# Designing a minibinder for a MurR/RpiR regulator

How do you grip a helical surface where an aromatic ring and small hydrophobic side chains sit among polar and charged groups? Covering the nonpolar parts releases water, but any polar group buried along the way needs a new partner.

That is the problem posed by our target, a DNA-binding MurR/RpiR family transcriptional regulator from Rhizobiaceae. All the structures and binding outcomes here are predictions, with no affinity measurements behind them.

The target sequence: MDAHSSQTTNGYPVEPPDSVEGLKALVVSRRLEFPERMRQIGMYAFQHPHQMAFMTIQEIARATGTSASSVHRFAKTFGFDDYTALRRVFQKHIALTARENDGRA

Our starting binder, 87 residues long: SMTAEDIRLAYRIAKQFAASSGATAELEEEKDGKKLLTLRKGENSASLLYDPDKETAYLEYVRSPSFAKILLRMIEVVKKGNAGEFQ

Backbone model:
Amino acid sequence: MDAHSSQTTNGYPVEPPDSVEGLKALVVSRRLEFPERMRQIGMYAFQHPHQMAFMTIQEIARATGTSASSVHRFAKTFGFDDYTALRRVFQKHIALTARENDGRA
Amino acid sequence: SMTAEDIRLAYRIAKQFAASSGATAELEEEKDGKKLLTLRKGENSASLLYDPDKETAYLEYVRSPSFAKILLRMIEVVKKGNAGEFQ
């Protein structure tokens, strides 16, 4: 029984996930602990990875109906130093996915 | 330095971005191997012009600073992917 799903420092994971799949696992496993705005950001992120990769924190806040502070807190909650570090995980995902689909359909 | 393959990959990424945001992405083949990648939504637009002789791309026809910054980030992501920085 895993009553404590991760090690954290001050409520944050010890290390951030290095993939969108890893982030999704963390968000899903902890969804009942989140305020509604945090869940809204998580849902948006997995439905719109290209937007997460290329838009500013303020553009994401507008798209999710939240605030830049809420998006920043989302990043910190999962162990990222800032929004830019969170965005990089989505950029990595996009780069790998675009290359895998090149020339195949 | 950039190749024609880099701008084509950026175009595929831009198409996915545009589809999720109600925008459009177009890649126009120009003379002398140049290529023009445009991101547009209504009156907002920005383009990157790829020049194969200089092996780079330049912002052109910027009517949305936001779209210009998005295009630049897409190119940086393509370049990082080519360098294996994400692996």
């Amino acid at each position: 029984m895993d009553a404590h799903s991760s090690q954290t420092t001050n409520g944050y994971p010890v290390e951030p996930p290095d993939s969108v799949e890893g982030l999704k696992a963390l968000v899903v496993s902890r969804r009942l602990e989140f305020p509604e705005r945090m869940r809204q950001i998580g849902m948006y992120a997995f439905q719109h990875p290209h937007q997460m990769a290329f838009m500013t924190i303020q553009e994401i806040a507008r798209a999710t109906g939240t605030s830049a502070s809420s998006v920043h807190r989302f990043a910190k909650t999962f162990g990222f130093d800032d929004y830019t570090a969170l965005r990089r995980v989505f950029q990595k995902h996009i780069a790998l996915t675009a290359r895998e689909n090149d020339g195949r359909a | 330095s950039m190749t024609a393959e880099d701008i084509r990959l950026a175009y595929r990424i831009a198409k996915q971005f545009a589809a999720s945001s109600g925008a459009t992405a177009e890649l126009e083949e120009e003379k002398d191997g140049k290529k023009l990648l445009t991101l547009r939504k209504g009156e907002n637009s920005a383009s990157l012009l790829y020049d194969p002789d200089k092996e780079t791309a330049y912002l052109e026809y910027v009517r949305s600073p936001s779209f210009a910054k998005i295009l630049l980030r897409m190119i940086e992501v393509v370049k990082k992917g080519n360098a294996g920085e994400f692996q």

The binder meets the target mainly through helices 1 and 2. Each mutant is made from the best design so far and compared with it.

## Helix 2 and its neighbours

We begin with Q16T and I70F, and predicted affinity is much lower. Binder Thr16 still touches target His50, and Phe70 meets target Phe54 as isoleucine did, while binder Ser66 loses its hydrogen bond to target Glu59. The bulkier ring may shift helix 2, but these modest changes hardly explain so large a drop.

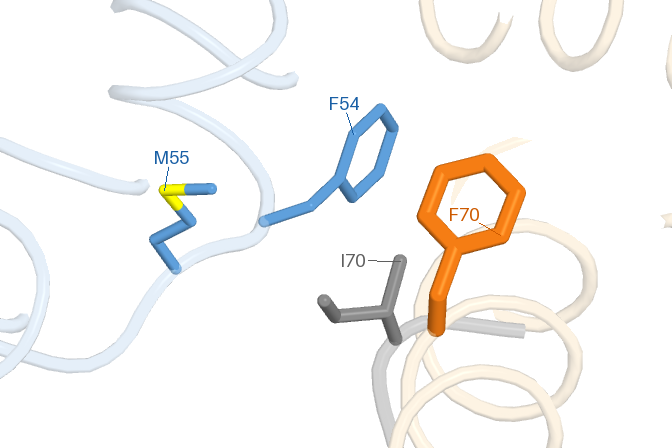
I70F beside target Phe54 and Met55, with the old side chain gray, the new one orange and target residues blue. Only one of the repeated predictions is pictured each time, with dashes for its possible hydrogen bonds; the text goes by what most predictions agree on, which may be fewer bonds.

Next, S66N with V78G gives a predicted loss. Binder Asn66 keeps the hydrogen bond to target Glu59, and position 78 has no steady target contact either way. Nearby, binder Gly81's backbone replaces Asn82 in bonding to target Arg99. Glycine tends to loosen helices, so I suspect an effect on the binder's own shape.

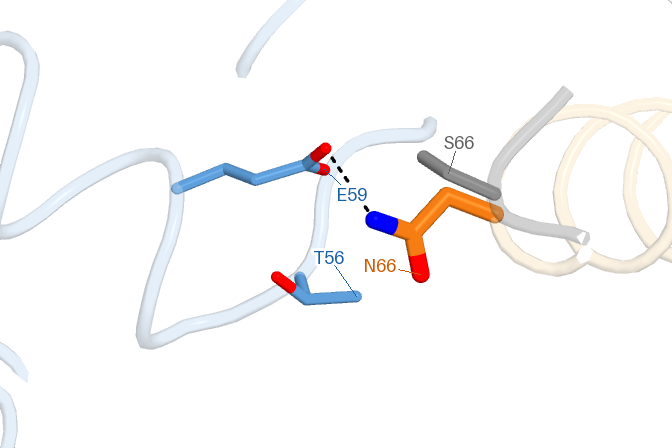
S66N with target Thr56 and Glu59.

With R73V and V77L, the modelled interaction gets weaker. Binder Arg73 sits near the like charge of target Arg87, but it also hydrogen-bonds to the backbone of target Phe54. Valine removes both the repulsion and the bond. Leu77, meanwhile, misses target Ala95, which the original valine touches. Either lost contact could matter.

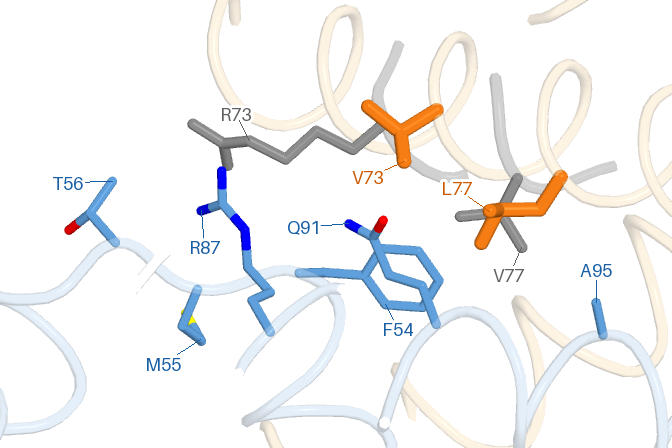
V77L and R73V near target Phe54, Arg87, Gln91 and Ala95.

## Helix 1, facing target His50 and Gln51

F17R and I70T bring a large predicted loss. Binder Phe17 normally lies against target His50, Gln51, Phe54 and Met55, and Ile70 also touches Phe54. The mutant has no reliable bound structure to inspect, but putting charged and polar groups around that ring plausibly spoils its hydrophobic cover.

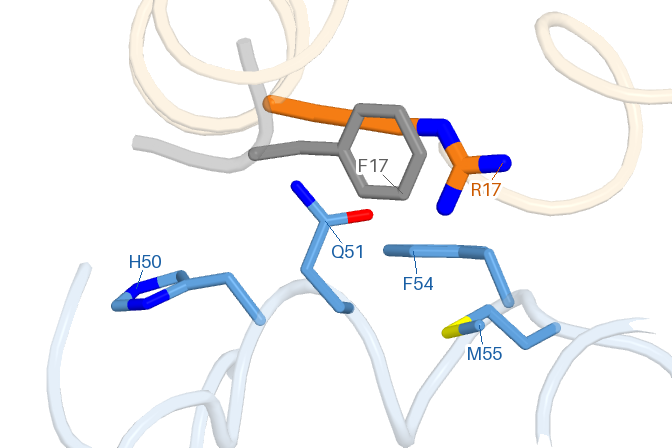
F17R at target His50, Gln51, Phe54 and Met55.

For R12Q with S20M, predicted affinity is about the same. Binder Gln12 gives up arginine's contacts with target Asn101 and Asp102. Met20 settles against target His48, and binder Ser21 gains a hydrogen bond to target Gln51. These changes may cancel, or each may count for little.

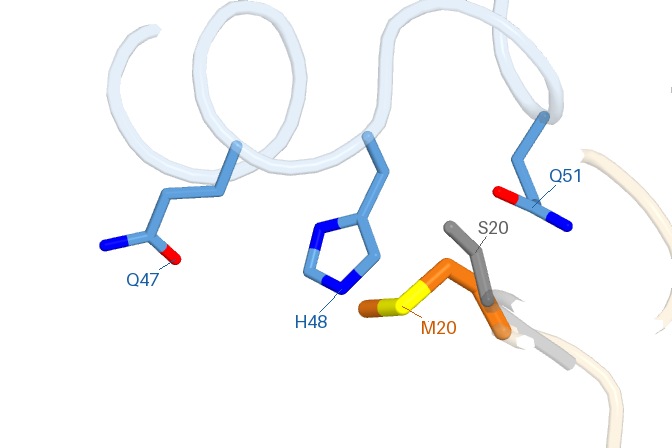
S20M near target Gln47, His48 and Gln51.

Now F17Y with S66E: the modelled interaction becomes much weaker. Binder Tyr17 keeps most of phenylalanine's contacts, dropping only target Met55. Glu66 loses serine's hydrogen bond to target Glu59. Placing one acid near another is a plausible cost, though this pair does not isolate it.

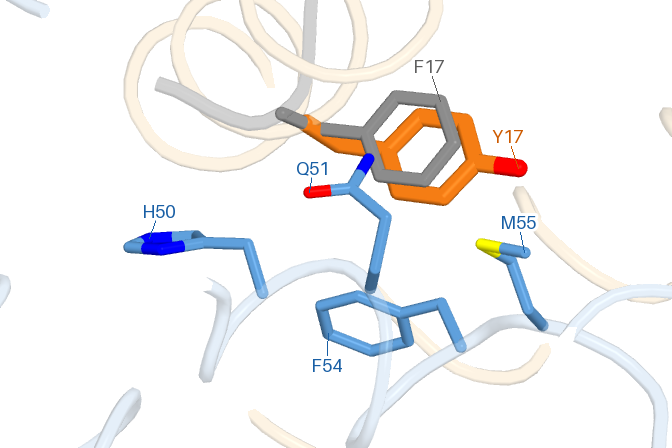
F17Y among target His50, Gln51, Phe54 and Met55.

## Around target Phe54 and Ile94

Q16L and V77I produce a predicted gain, and both are carried forward. Where binder Gln16 touches only target His50, leucine also reaches Ile94, Thr97 and Ala98. Ile77 keeps valine's partners, target Phe54, Gln91 and Ala95, with one more carbon. Binder Ser20 gains a hydrogen bond to target Gln51, while Ile13 and Phe17 shed some packing. Better coverage of nonpolar surface is a reasonable reading, although the substitutions share the credit.

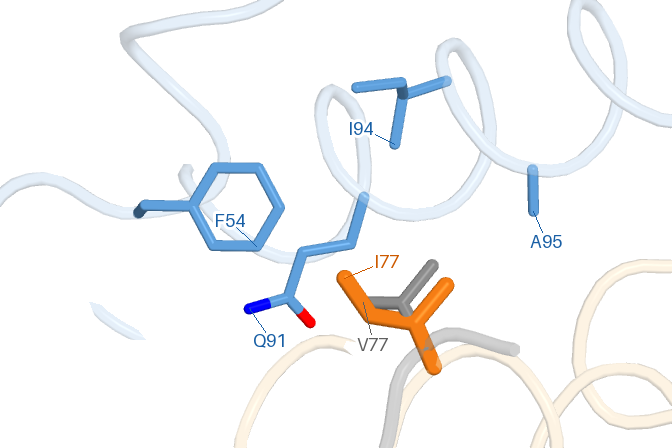
V77I facing target Phe54, Gln91, Ile94 and Ala95.

On this new background, I13L with F17Y leaves predicted affinity essentially unchanged. Binder Leu13 retains target Ile94 and adds Ala98. Tyr17 copies phenylalanine, packing against target Gln51 and Phe54 and keeping the backbone hydrogen bond to Gln51. Tyrosine can evidently fit here, which casts more suspicion on the earlier S66E.

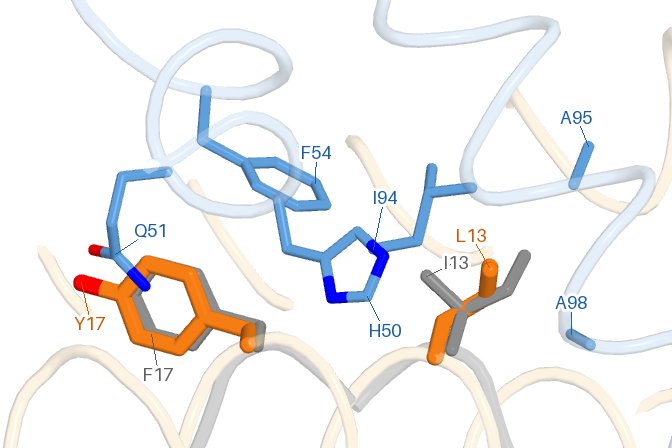
F17Y and I13L with target His50, Gln51, Phe54, Ile94 and Ala98.

Predicted affinity is lower with I77Y and F86M. Binder Tyr77 keeps isoleucine's partners and adds a hydrogen bond to the backbone of target Gln91, and binder Arg73 gains a salt bridge with target Glu59. But Met86 abandons the loop phenylalanine's hold on target Gln91, Lys92 and Ala95, and binder Ile70 leaves Phe54. The new polar contacts apparently cannot repay the lost packing.

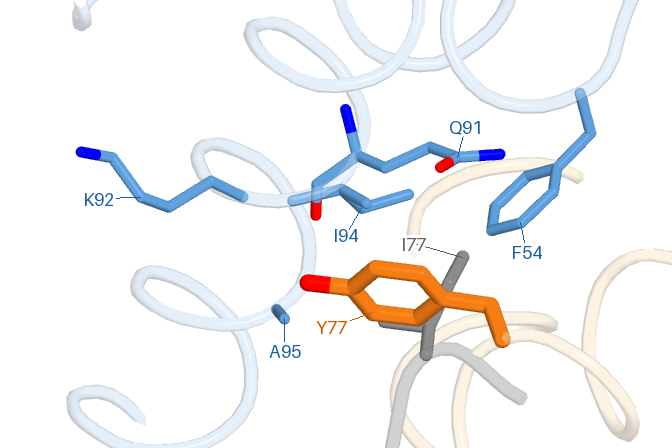
I77Y beside target Phe54, Gln91, Lys92, Ile94 and Ala95.

L9I with K80R makes no real difference to predicted binding. Binder Ile9 keeps target Arg99 but loses leucine's contact with Ala98. At binder position 80, arginine leaves a positive charge near target Arg88, just as lysine does, so the chemistry barely changes.

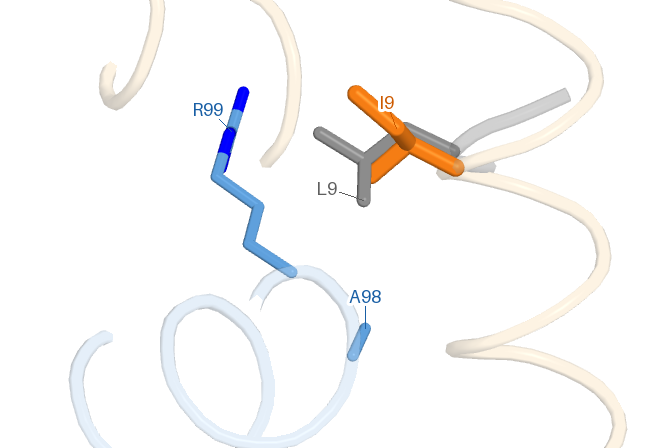
L9I next to target Ala98 and Arg99.

K41R and M74R give a steep predicted loss, and no convincing bound structure. Binder Lys41, on a strand, has no steady target contact, whereas Met74 packs against target Phe54. The likelier cause is therefore Arg74, which puts a charge where a flexible, nonpolar side chain fits.

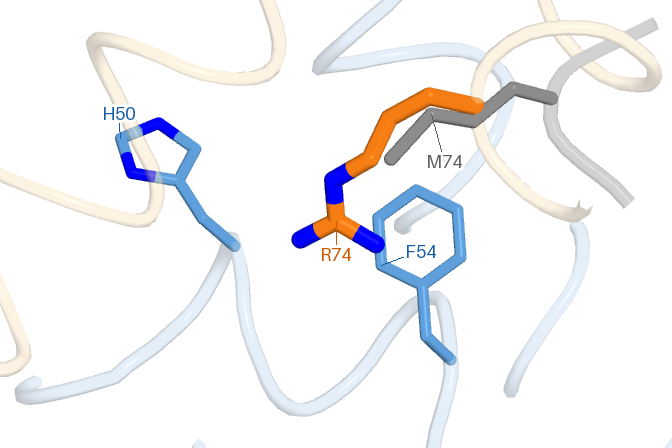
M74R near target His50 and Phe54.

With M74H and I77V, predicted affinity is far lower. Both new side chains keep their predecessors' partners, including target Phe54. Yet across the interface, binder Leu16 loses target Ile94, Thr97 and Ala98, even as Ile13 and Phe17 regain contacts. A polar ring and a smaller branch on helix 2 may change how helix 1 sits.

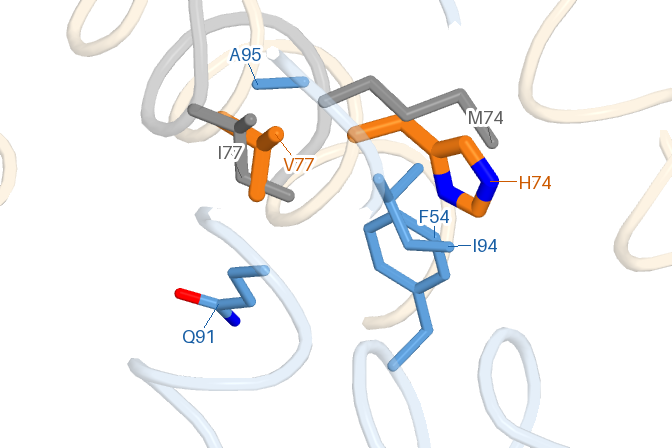
I77V and M74H around target Phe54, Gln91, Ile94 and Ala95.

## The edge at target Arg99 and Asp102

The modelled interaction gets stronger with R12E and F17Y, so both join the best design so far. Binder Arg12's salt bridge to target Asp102 disappears, and Glu12 packs against Ala98 and Asp102 despite the like charge. Binder Arg8 takes over the bridge, and Ile13 regains target Phe54. Tyr17 keeps phenylalanine's contacts. Perhaps Glu12, a helical turn from Arg8, helps position that arginine, but neither substitution is tested alone.

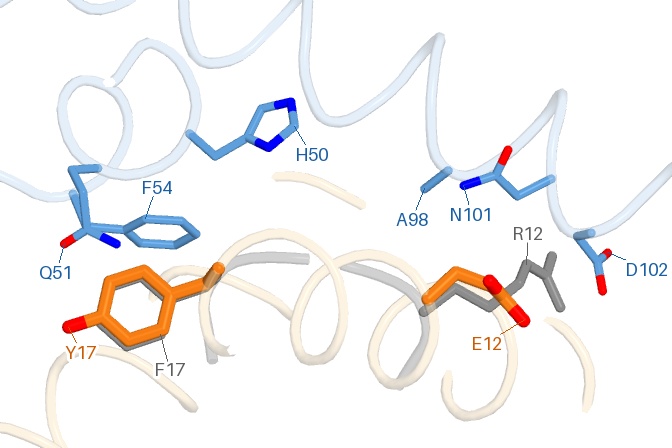
F17Y and R12E with target Gln51, Phe54, Ala98 and Asp102.

L9Y with K69R holds predicted affinity roughly level. Binder Leu9 touches target Arg99 and Asp102; tyrosine spreads over Ala95, Ala98, Arg99 and Arg104, hydrogen-bonding to Arg99 and the Ala95 backbone. Binder position 69 stays off the target. However, binder Arg8 loses its bridge, and Ile13 and Ile77 lose target Phe54 and Ile94 respectively, which may offset the additions.

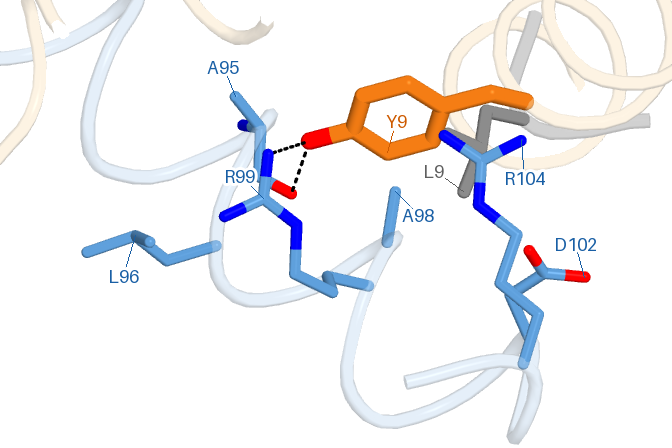
L9Y among target Ala95, Ala98, Arg99, Asp102 and Arg104.

For L9Q and S21Y, we get a predicted loss. Binder Gln9 only grazes the edge that leucine packs against, while Tyr21 makes firmer contact with target Gln51 than serine does. Binder Ile13 and Ile77 again lose those same hydrophobic partners, this time with little at position 9 to compensate.

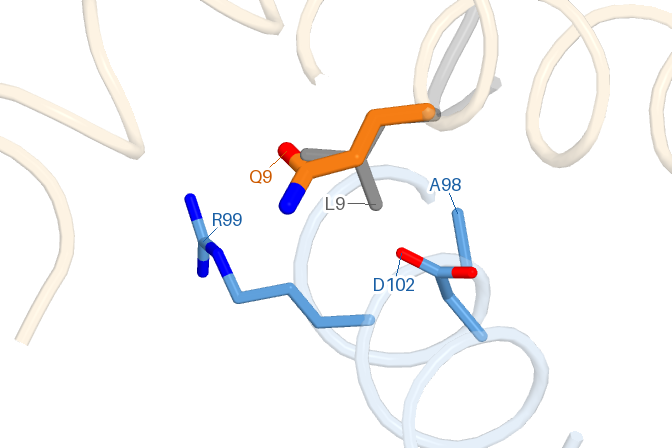
L9Q near target Ala98, Arg99 and Asp102.

## Where the binder's helices meet the target's

Y17F with I77L weakens the modelled interaction. The ring at binder position 17 keeps its contacts, but Leu77 misses target Ile94, which isoleucine now touches, and the bridge from binder Arg8 is lost. Both mutants carrying Leu77 lose a nonpolar contact there, suggesting that branching close to the backbone suits this spot.

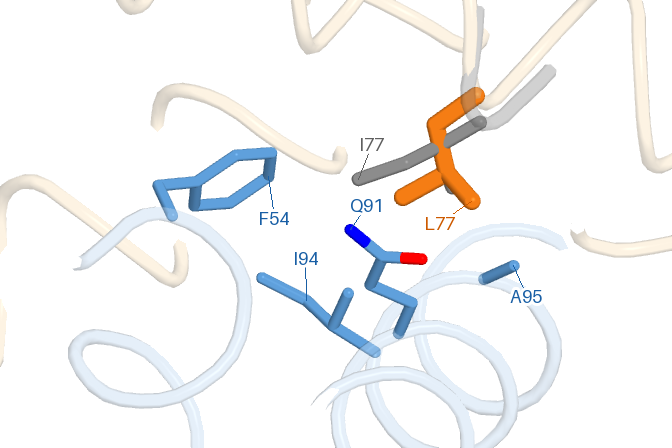
I77L facing target Phe54, Gln91, Ile94 and Ala95.

R8Y and L16H also lower predicted affinity. Binder Tyr8 trades the salt bridge with target Asp102 for packing against Arg104. His16 touches only target His50, giving up leucine's reach to Ile94, Thr97 and Ala98. Glutamine and threonine at this position are similarly confined, so the patch seems to prefer a nonpolar partner.

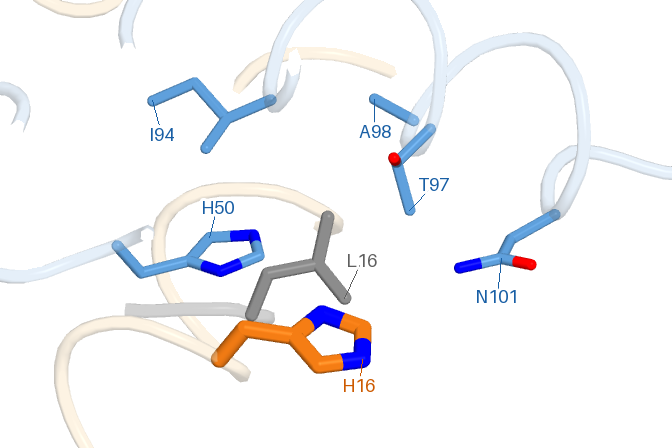
L16H with target His50, Ile94, Thr97 and Ala98.

R8A with I13R causes a large predicted loss, and the model cannot place the binder with confidence. Alanine cannot make binder Arg8's salt bridge. Arginine replaces Ile13, which nestles against target Phe54, Ile94 and Ala98, and a charge there would probably be costly to bury.

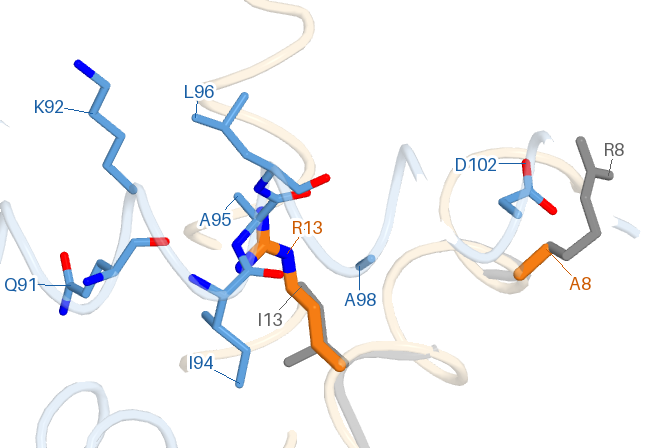
I13R and R8A laid onto the earlier design's pose, near target Ile94, Ala95, Ala98 and Asp102.

With I13L and V78L, predicted affinity falls sharply. Binder Leu13 keeps target Ile94 and Ala98 but loses Phe54. Leu78, like valine, only brushes target Arg99, while binder Phe86 loses target Arg88 and Ala95. Since I13L is tolerated in an earlier pairing, Leu78 may be displacing the loop, or the background may matter. The contacts do not settle it.

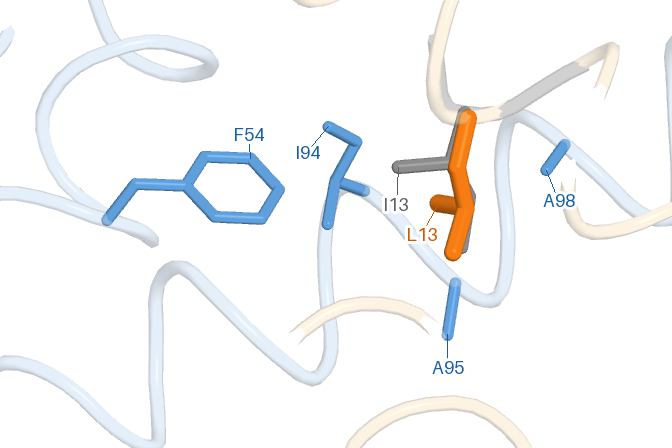
I13L beside target Phe54, Ile94, Ala95 and Ala98.

## What this surface asks for

The best design overall carries R12E, Q16L, F17Y and V77I. Its modelled interface is confident, and its predicted affinity is higher than the starting binder's.

Its sequence: SMTAEDIRLAYEIAKLYAASSGATAELEEEKDGKKLLTLRKGENSASLLYDPDKETAYLEYVRSPSFAKILLRMIEIVKKGNAGEFQ

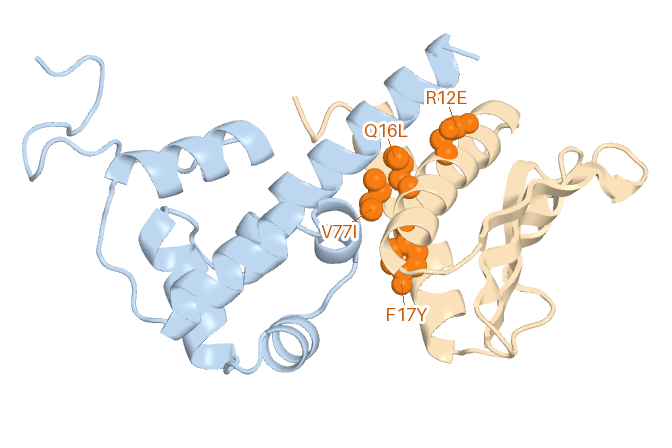
The final complex, with the target pale blue, the binder pale orange and side chains that differ from the start as orange spheres.

Because substitutions come in pairs, the lessons for single positions are inferences. The predictions favor a hydrophobic cover for target Phe54, built from binder Ile13, an aromatic ring at 17, Ile70, Met74 and Ile77. They favor leucine at binder position 16, spanning target His50, Ile94, Thr97 and Ala98, and phenylalanine at 86, lying along target Arg88, Gln91, Lys92 and Ala95.

Around that centre, the preferred design places binder Arg8, with Glu12 beside it, against target Asp102. Binder Ser20 bonds to target Gln51, and binder Glu5 and Asn82 engage target Arg99. Binder position 9 tolerates leucine, isoleucine or tyrosine.

The predictions argue against arginine at binder positions 13, 17 and 74, histidine at 16 or 74, leucine or tyrosine at 77, and an acid at 66. Treat Val78 with care, even though it scarcely meets the target. Above all, be wary of buying an extra hydrogen bond at the cost of packing around target Phe54 and Ile94.